# Mutations in a minibinder against a Tdi1 domain protein

The target was a T6SS immunity protein Tdi1 C-terminal domain-containing protein from Pseudomonadota.

Target sequence: MTTLTWSDIFIDASLLDTSGLLANWPKTMTGKMRALGCSAFGDLYFERQNGHIERLDLLEGGTHIIASDIEEFQIMMNSPEWQETNLLTEGMCLLKEKGVERGANQFYGFAPHPAFVGRIDWANAIALDANVWHSICAQILDGNE

Starting binder sequence: MKKKKMSKEEFTALAKKILSLLKDEDKPEELDEGVEEFEEGAENGDPPLKQLAELVIEVLEFRREIRRRR

The predicted pose of the binder on its target:
């Protein structure tokens, strides 16, 4: 079984152009927020002014509250079960074993996009530019045009 | 004459241009030119670049379908 490090599964916001990523989602991502980081698949975790931690979902669209505050979020992030559900750690192991590597400023995405297929197909995972993946997802999902 | 392989950086920039043109529907000829160049670059590219091209074309087809229904 391949071993994952934290940096394999969660990318700190300081390593990303988060304002560029957010610009793709003018209908979904409104109001003041503080970007915290992304999964390897580009889901964005952020803090609202009221202290809630939310996640922007690149595969289904929209945002969801996932923690009441940053302290609760930090506790949740240490849970292997939470990591599998939210950061897809079993799929990450598969990608590393297959040699599908992700570089700086890249996310893993899927071709075709899971919204068109109805499931994640790990055989179709590719690493691509972070902003390109966000733009693709947003053009499918932002505001449900 | 030989077609020059497009670098990963060039292909990414072209993808960004196409995705931007899809949002701004004022320039259909520029979009068509970009898509042709993109498809040609993908034919000479490694499998991940071909998959990216297919994904971007999927977005194009998705937006055409939505427009057709309106």
């Amino acid at each position: 079984m391949t071993t994952l490090t934290w940096s394999d599964i969660f990318i700190d916001a300081s390593l990303l152009d988060t304002s560029g990523l957010l610009a793709n989602w003018p209908k979904t991502m409104t109001g003041k927020m503080r970007a915290l980081g992304c999964s390897a698949f580009g889901d964005l975790y952020f803090e609202r002014q009221n202290g809630h931690i939310e996640r922007l979902d690149l595969l289904e669209g929209g945002t969801h509250i996932i923690a009441s505050d940053i302290e609760e979020f930090q506790i949740m992030m240490n849970s292997p079960e939470w990591q599998e559900t939210n950061l897809l750690t079993e799929g990450m192991c598969l990608l590393k074993e297959k040699g599908v590597e992700r570089g700086a400023n890249q996310f893993y995405g899927f071709a075709p996009h899971p919204a068109f297929v109805g499931r994640i197909d790990w055989a179709n995972a590719i690493a691509l530019d972070a902003n390109v993946w966000h733009s693709i997802c947003a053009q499918i999902l932002d505001g449900n045009e | 004459m030989k077609k020059k392989k497009m670098s990963k950086e060039e292909f990414t920039a072209l993808a960004k241009k196409i995705l931007s043109l899809l949002k701004d529907e004022d320039k259909p000829e520029e979009l068509d030119e970009g898509v042709e160049e993109f498809e040609e670059g993908a034919e000479n590219g490694d499998p991940p670049l071909k998959q990216l091209a297919e994904l971007v074309i999927e977005v194009l087809e998705f937006r055409r379908e939505i427009r057709r229904r309106r």

All structures and changes in binding described here are computer predictions, not experimental observations.

## K23S

The mutation K23S, in helix 1 of the binder, was predicted to diminish binding relative to the starting design. Lys23 had rested against the target's Gln139, whereas serine formed a hydrogen bond with that residue. The new bond apparently did not make up for losing the long lysine side chain, and the starting design remained the running best.

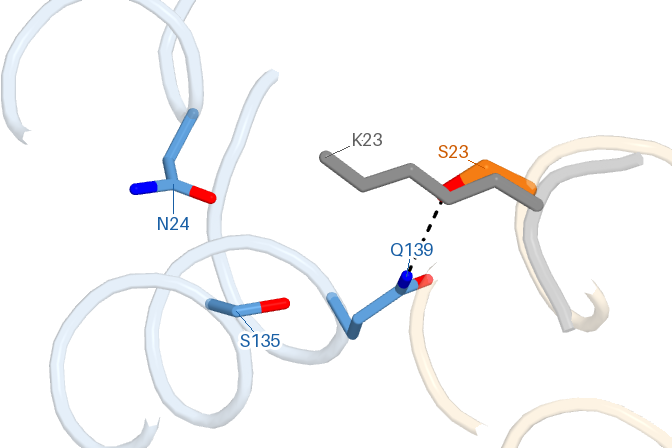
K23S beside target Asn24, Ser135 and Gln139, with the old side chain in gray, the new one in orange and the target's residues in blue. Only one of the repeated predictions is pictured each time, with dashes for its possible hydrogen bonds; the discussion ignores those that don't recur across predictions.

## V56S

In helix 3, V56S was predicted to be severely damaging. Val56 had only grazed the target's Ile136, yet the serine variant could not be placed reliably on the target. So slight a contact hardly explains the loss. The nonpolar valine may have supported the binder's own fold.

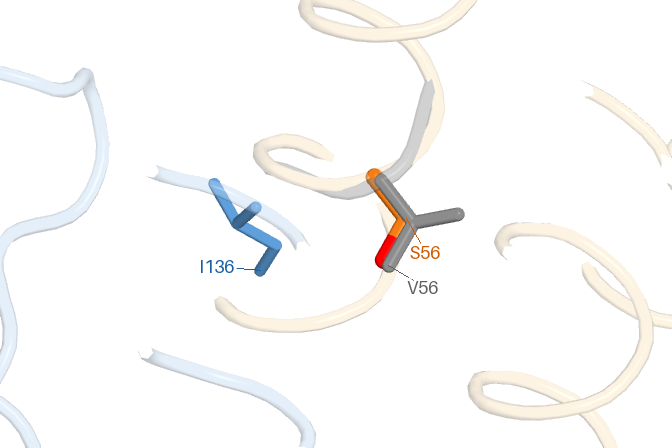
V56S with target Ile136.

## K23T

Threonine at binder position 23, K23T, was predicted to be damaging. The lysine's contact with target Gln139 dwindled to a light touch. Serine and threonine are both short and uncharged, so their results suggest that lysine contributed reach, positive charge or both.

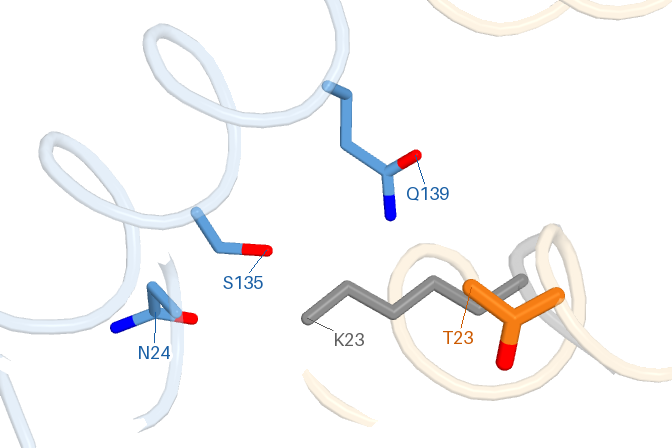
K23T near target Asn24, Ser135 and Gln139.

## L22D

The helix 1 mutation L22D was predicted to diminish binding. Leucine and aspartate each made only marginal contact with target Gln139, but other positions changed: the binder's Leu19 lost its packing with target Ser135 and Ile136, and its Glu58 left target Pro112. Leucine may have helped to seat helix 1, a role for which a short, charged side chain is poorly suited.

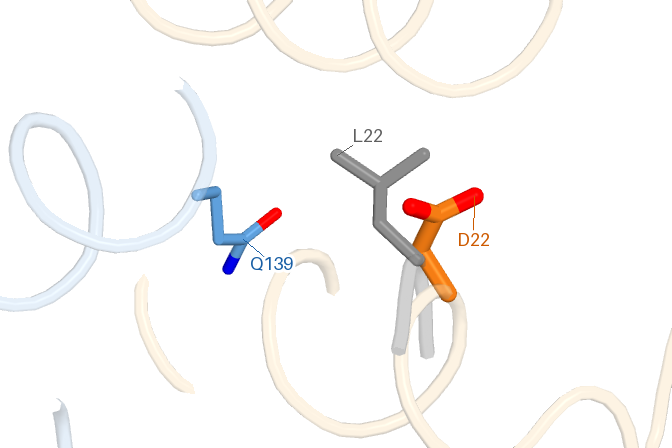
L22D with target Gln139.

## Q51M and I66R

Together, Q51M and I66R in helix 3 were predicted to boost binding. Gln51 had lain against target Ile126, and methionine kept that contact while also reaching Ala111 and Asn124. Ile66 had no consistent partner, but arginine formed a hydrogen bond with target Asn144.

Both changes were chemically plausible. Flexible, nonpolar methionine can adapt to a patch containing alanine and isoleucine, while arginine carries hydrogen-bond donors on a long arm. Their contributions could not be separated, and both were carried forward in the new running best.

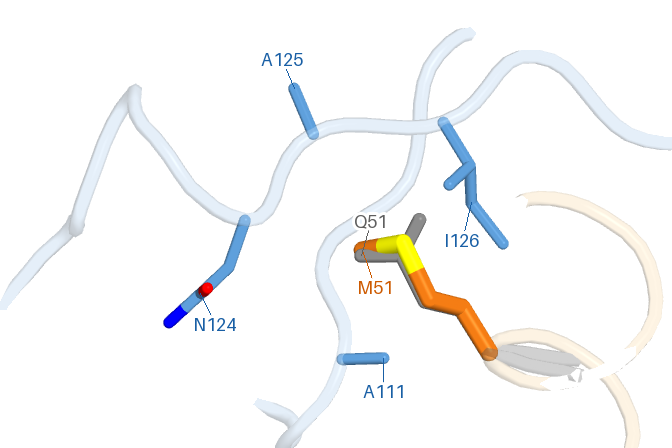
Q51M among target Ala111, Asn124, Ala125 and Ile126.

## K16V and E58Q

The variant combining K16V in helix 1 with E58Q in helix 3 was predicted to be damaging. Lys16 had formed a salt bridge with target Asp129 and leaned against Val132. Valine lost the bridge and only brushed Val132.

Gln58 preserved the glutamate's packing with target Pro112 and Phe116, as well as its hydrogen bond to the His113 backbone. The lost salt bridge was therefore the more evident explanation, although removing the charge at position 58 could also have mattered. Neither mutation was kept.

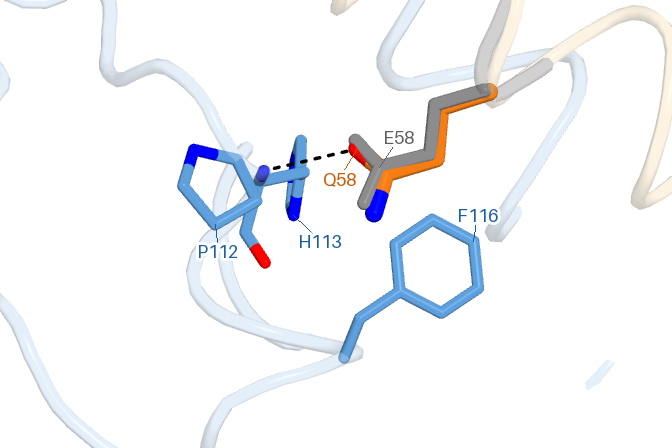
E58Q with target Pro112, His113 and Phe116.

## A15R

A large drop in binding was predicted for A15R in helix 1. Ala15 had made no lasting contact with the target, and with arginine there the model found no dependable arrangement of the complex. The contacts offer no explanation, though a position occupied by alanine may simply have lacked room for a large, charged side chain.

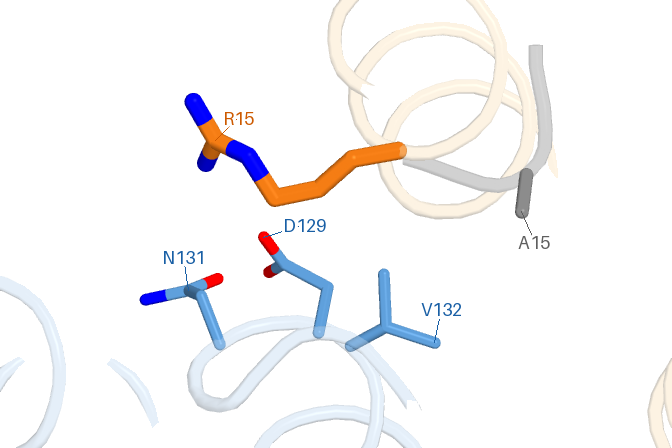
A15R laid onto the earlier design's pose, near target Asp129, Asn131 and Val132.

## R63V

R63V, in helix 3, was predicted to be advantageous. Arg63 had only skimmed target Gln139, whereas the compact valine settled against it.

The surrounding contacts rearranged as well. The binder's Leu22 gained packing with Gln139, while its Lys23 and Val59 lost theirs. Lys23 instead formed a hydrogen bond to the backbone of target Ala23, and binder Arg66 formed one to the backbone of Gln139. A smaller, uncharged residue may have let the binder fit more closely around this glutamine. The variant became the running best.

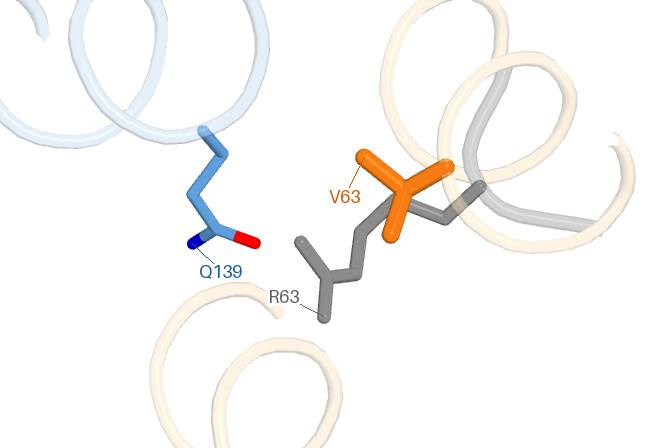
R63V with target Gln139.

## M51I and F62W

The helix 3 pair M51I and F62W was predicted to diminish binding sharply. Ile51 retained target Ile126 but gave up the methionine's contacts with Ala111 and Asn124. Trp62 met the same target residues as phenylalanine had, Phe116 and Ile140. The binder also lost the hydrogen bonds from Lys23 to the target's Ala23 backbone and from Arg66 to the Gln139 and Ile140 backbone.

Branched isoleucine may have lacked the reach of methionine, or the larger tryptophan ring may have displaced the helix. Either could have contributed, and both were discarded.

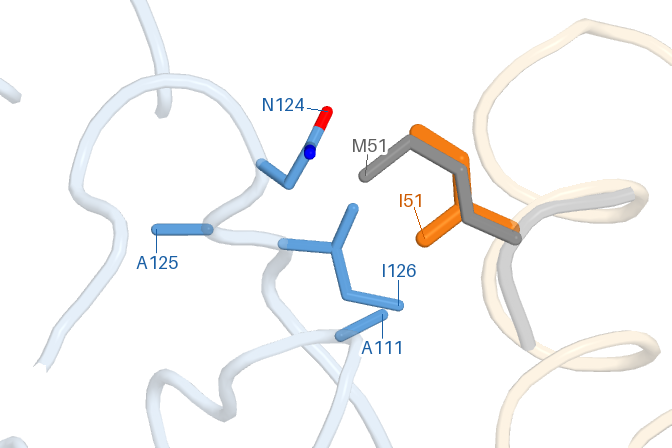
M51I among target Ala111, Asn124, Ala125 and Ile126.

## L55Y

For L55Y, in helix 3, the predicted effect was strongly damaging. Leu55 had nestled among target Ala111, His113, Trp133 and Ile136. Tyrosine packed with Phe110, Ala111, Pro112 and Ile136 and formed hydrogen bonds to the backbone of Phe110 and His113, but it no longer met Trp133.

Nearby, binder Leu52 gained contact with target Ile126 and Leu128, while Met51 lost Ala111 and Asn124. Binder Lys23 also lost its bond to target Ala23. The longer, rigid ring seems to have shifted the binder in a largely nonpolar site that suited leucine, and the added contacts did not compensate.

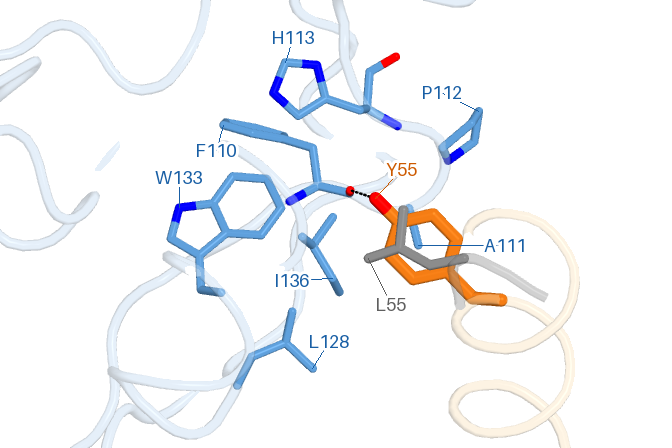
L55Y surrounded by target Phe110, Ala111, Pro112, His113, Leu128, Trp133 and Ile136.

## L19K

The mutation L19K in helix 1 was predicted to diminish binding greatly. Leu19 had covered Val132, Ser135 and Ile136 on a target helix, and its backbone had formed a hydrogen bond with Gln139. With lysine, the binder's placement became uncertain. The likely difficulty was the cost of bringing a charge against this mostly hydrophobic surface.

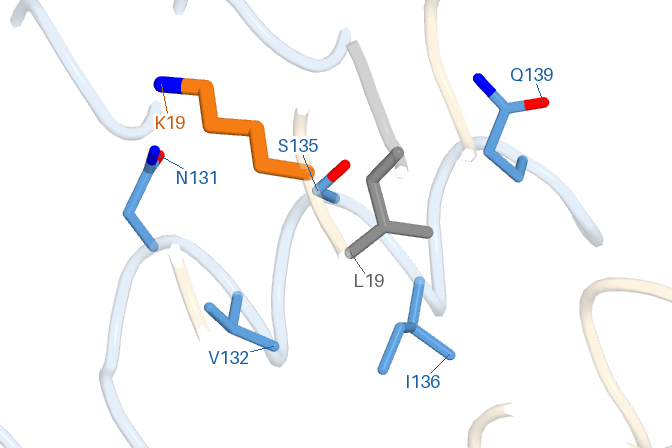
L19K near target Asn131, Val132, Ser135, Ile136 and Gln139.

## K50Q and V59L

A boost in binding was predicted when K50Q and V59L were introduced together in helix 3. Neither lysine nor glutamine at position 50 engaged the target consistently. In the running best, Val59 had contacted target Ile136 and Ile140, and the longer leucine extended that packing to Gln139. Meanwhile, binder Leu22 lost its packing with Gln139, and Lys23 lost its bond to target Ala23.

Fuller coverage of the two isoleucines and the adjacent glutamine was a plausible source of the gain, but an indirect effect of K50Q could not be excluded. Both mutations entered the running best.

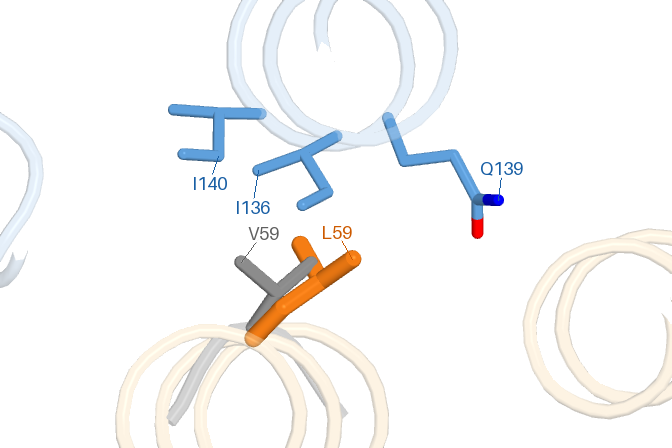
V59L with target Ile136, Gln139 and Ile140.

## K16L and L22V

Combining K16L and L22V in helix 1 was predicted to be highly damaging. Leu16 lay against target Asn131 and Val132 but lost the lysine's packing and salt bridge with Asp129. Val22, like leucine, scarcely reached target Gln139, and binder Arg66 lost its bond to the target's Ile140 backbone.

Nonpolar contact may have been a poor substitute for the charge pair, although shortening residue 22 could also have unsettled the helix. The running best was unchanged.

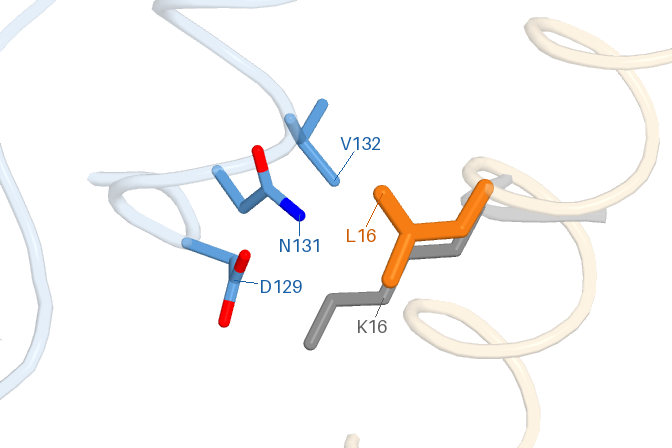
K16L near target Asp129, Asn131 and Val132.

## K16S and V56T

K16S in helix 1, with V56T in helix 3, was predicted to diminish binding substantially. Ser16 lost target Asp129 and kept only a faint contact with Val132. Thr56 lost the valine's slight contact with target Ile136. In addition, binder Leu19 came away from target Ser135, and Arg66 lost its bond to the Ile140 backbone.

Each mutation echoed an earlier setback, one removing the salt bridge and the other putting a hydroxyl group at position 56. Their shares of the loss remained unknown, and neither was retained.

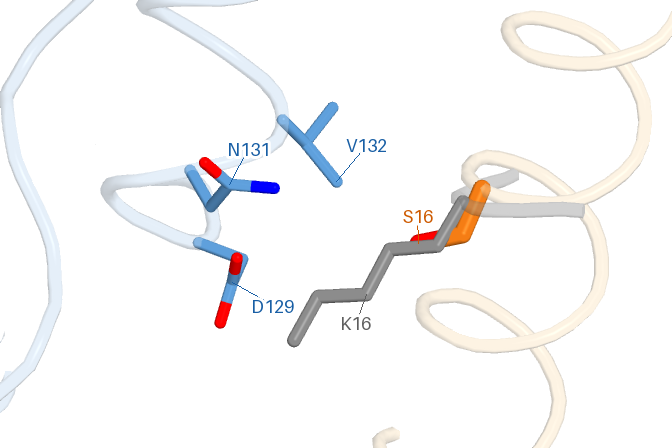
K16S near target Asp129, Asn131 and Val132.

## P48Q and A53G

The helix 3 mutations P48Q and A53G were predicted to be tolerated, leaving binding about the same. Gln48 made fuller contact with target Ile126 than proline had, while neither alanine nor glycine at position 53 had a regular partner on the target. Binder Arg66 lost its bond to the target's Ile140 backbone.

Any benefit from the added packing may have been offset by glycine, which tends to destabilize helices, or both effects may have been small. The pair was not carried forward.

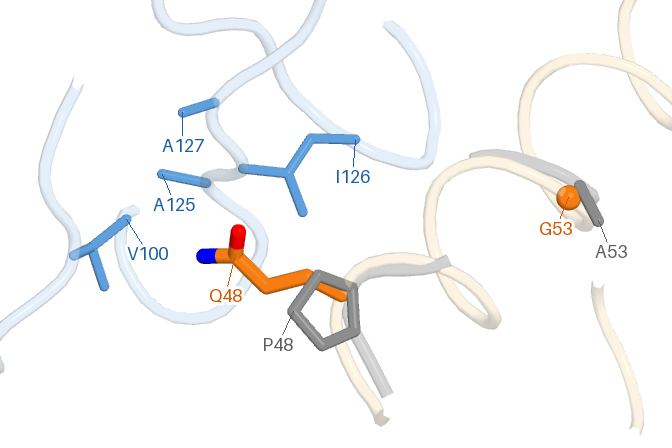
P48Q and A53G with target Val100, Ala125, Ile126 and Ala127.

## L22K and K23R

The adjacent helix 1 mutations L22K and K23R were predicted to be very damaging. Lys22 stayed at the fringe of target Gln139, while Arg23 lost the lysine's packing there and found no stable replacement. Binder Leu19 also lost contact with target Ser135.

As with L22D, a charge at position 22 coincided with poorer packing by Leu19, again suggesting a supporting role for Leu22. Arginine's broader tip may also have fitted poorly at position 23. Both mutations were dropped.

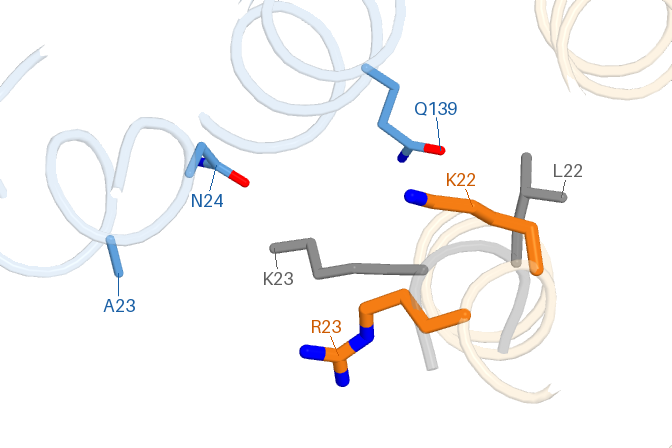
K23R and L22K near target Ala23, Asn24 and Gln139.

## K5T

K5T, in the binder's N-terminal loop, was predicted to diminish binding. Neither residue made sustained contact with the target. The distant Arg66 lost its bond to the target's Ile140 backbone, but that had also happened in the tolerated P48Q and A53G variant, so the contacts did not explain the result. Lys5 was kept.

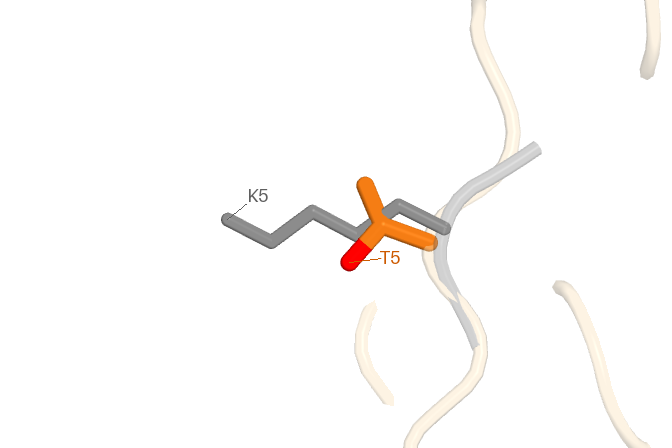
K5T, with no target residue close enough to be drawn.

## The resulting design

The best design overall carried K50Q, Q51M, V59L, R63V and I66R, all in helix 3. It was predicted to bind far better than the starting design, and its interface was modelled with confidence.

Final binder sequence: MKKKKMSKEEFTALAKKILSLLKDEDKPEELDEGVEEFEEGAENGDPPLQMLAELVIELLEFVRERRRRR

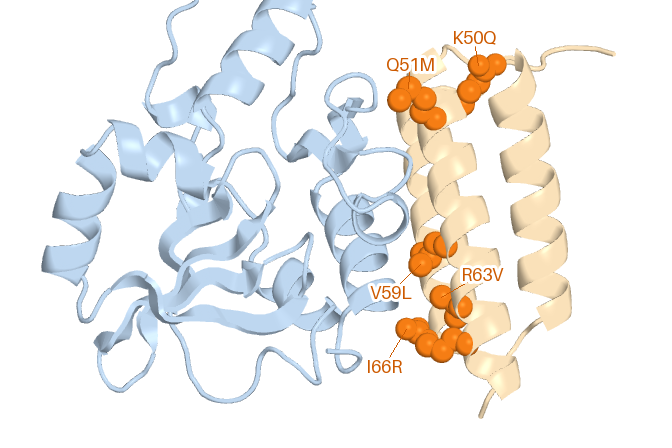
The whole final complex, with the target in pale blue, the binder in pale orange and the side chains that differ from the start as orange spheres.

## What the target wants from a binder

The predictions favor a row of well-fitted nonpolar side chains along binder helix 3. Met51 reached target Ala111, Asn124 and Ile126, and Leu55 filled the site formed by Ala111, Pro112, His113, Trp133 and Ile136. Leu59 covered Ile136, Gln139 and Ile140, while Phe62 met Phe116 and Ile140. Alongside them, binder Glu58 lay against Phe116. Valine was preferred to arginine at position 63, and Arg66 supplied hydrogen bonds to the target backbone at Gln139 and Ile140. The mutations at positions 51, 59 and 66 were each tested only in pairs.

On helix 1, the predictions favor hydrophobic Leu19 against target Val132, Ser135 and Ile136, with the long side chain of Lys23 beside Gln139. They also favor a positive Lys16 paired with target Asp129, which binder Thr12 contacted too, although every replacement of Lys16 came with a second mutation.

The predictions argue against charged residues at binder positions 15, 19 and 22, short polar residues at 23 and 56, and tyrosine at 55. They also favor keeping Lys5, Ala15, Leu22 and Val56, despite their having little or no contact with the target. In these models, a new hydrogen bond was no assurance of stronger binding when it came at the expense of existing packing.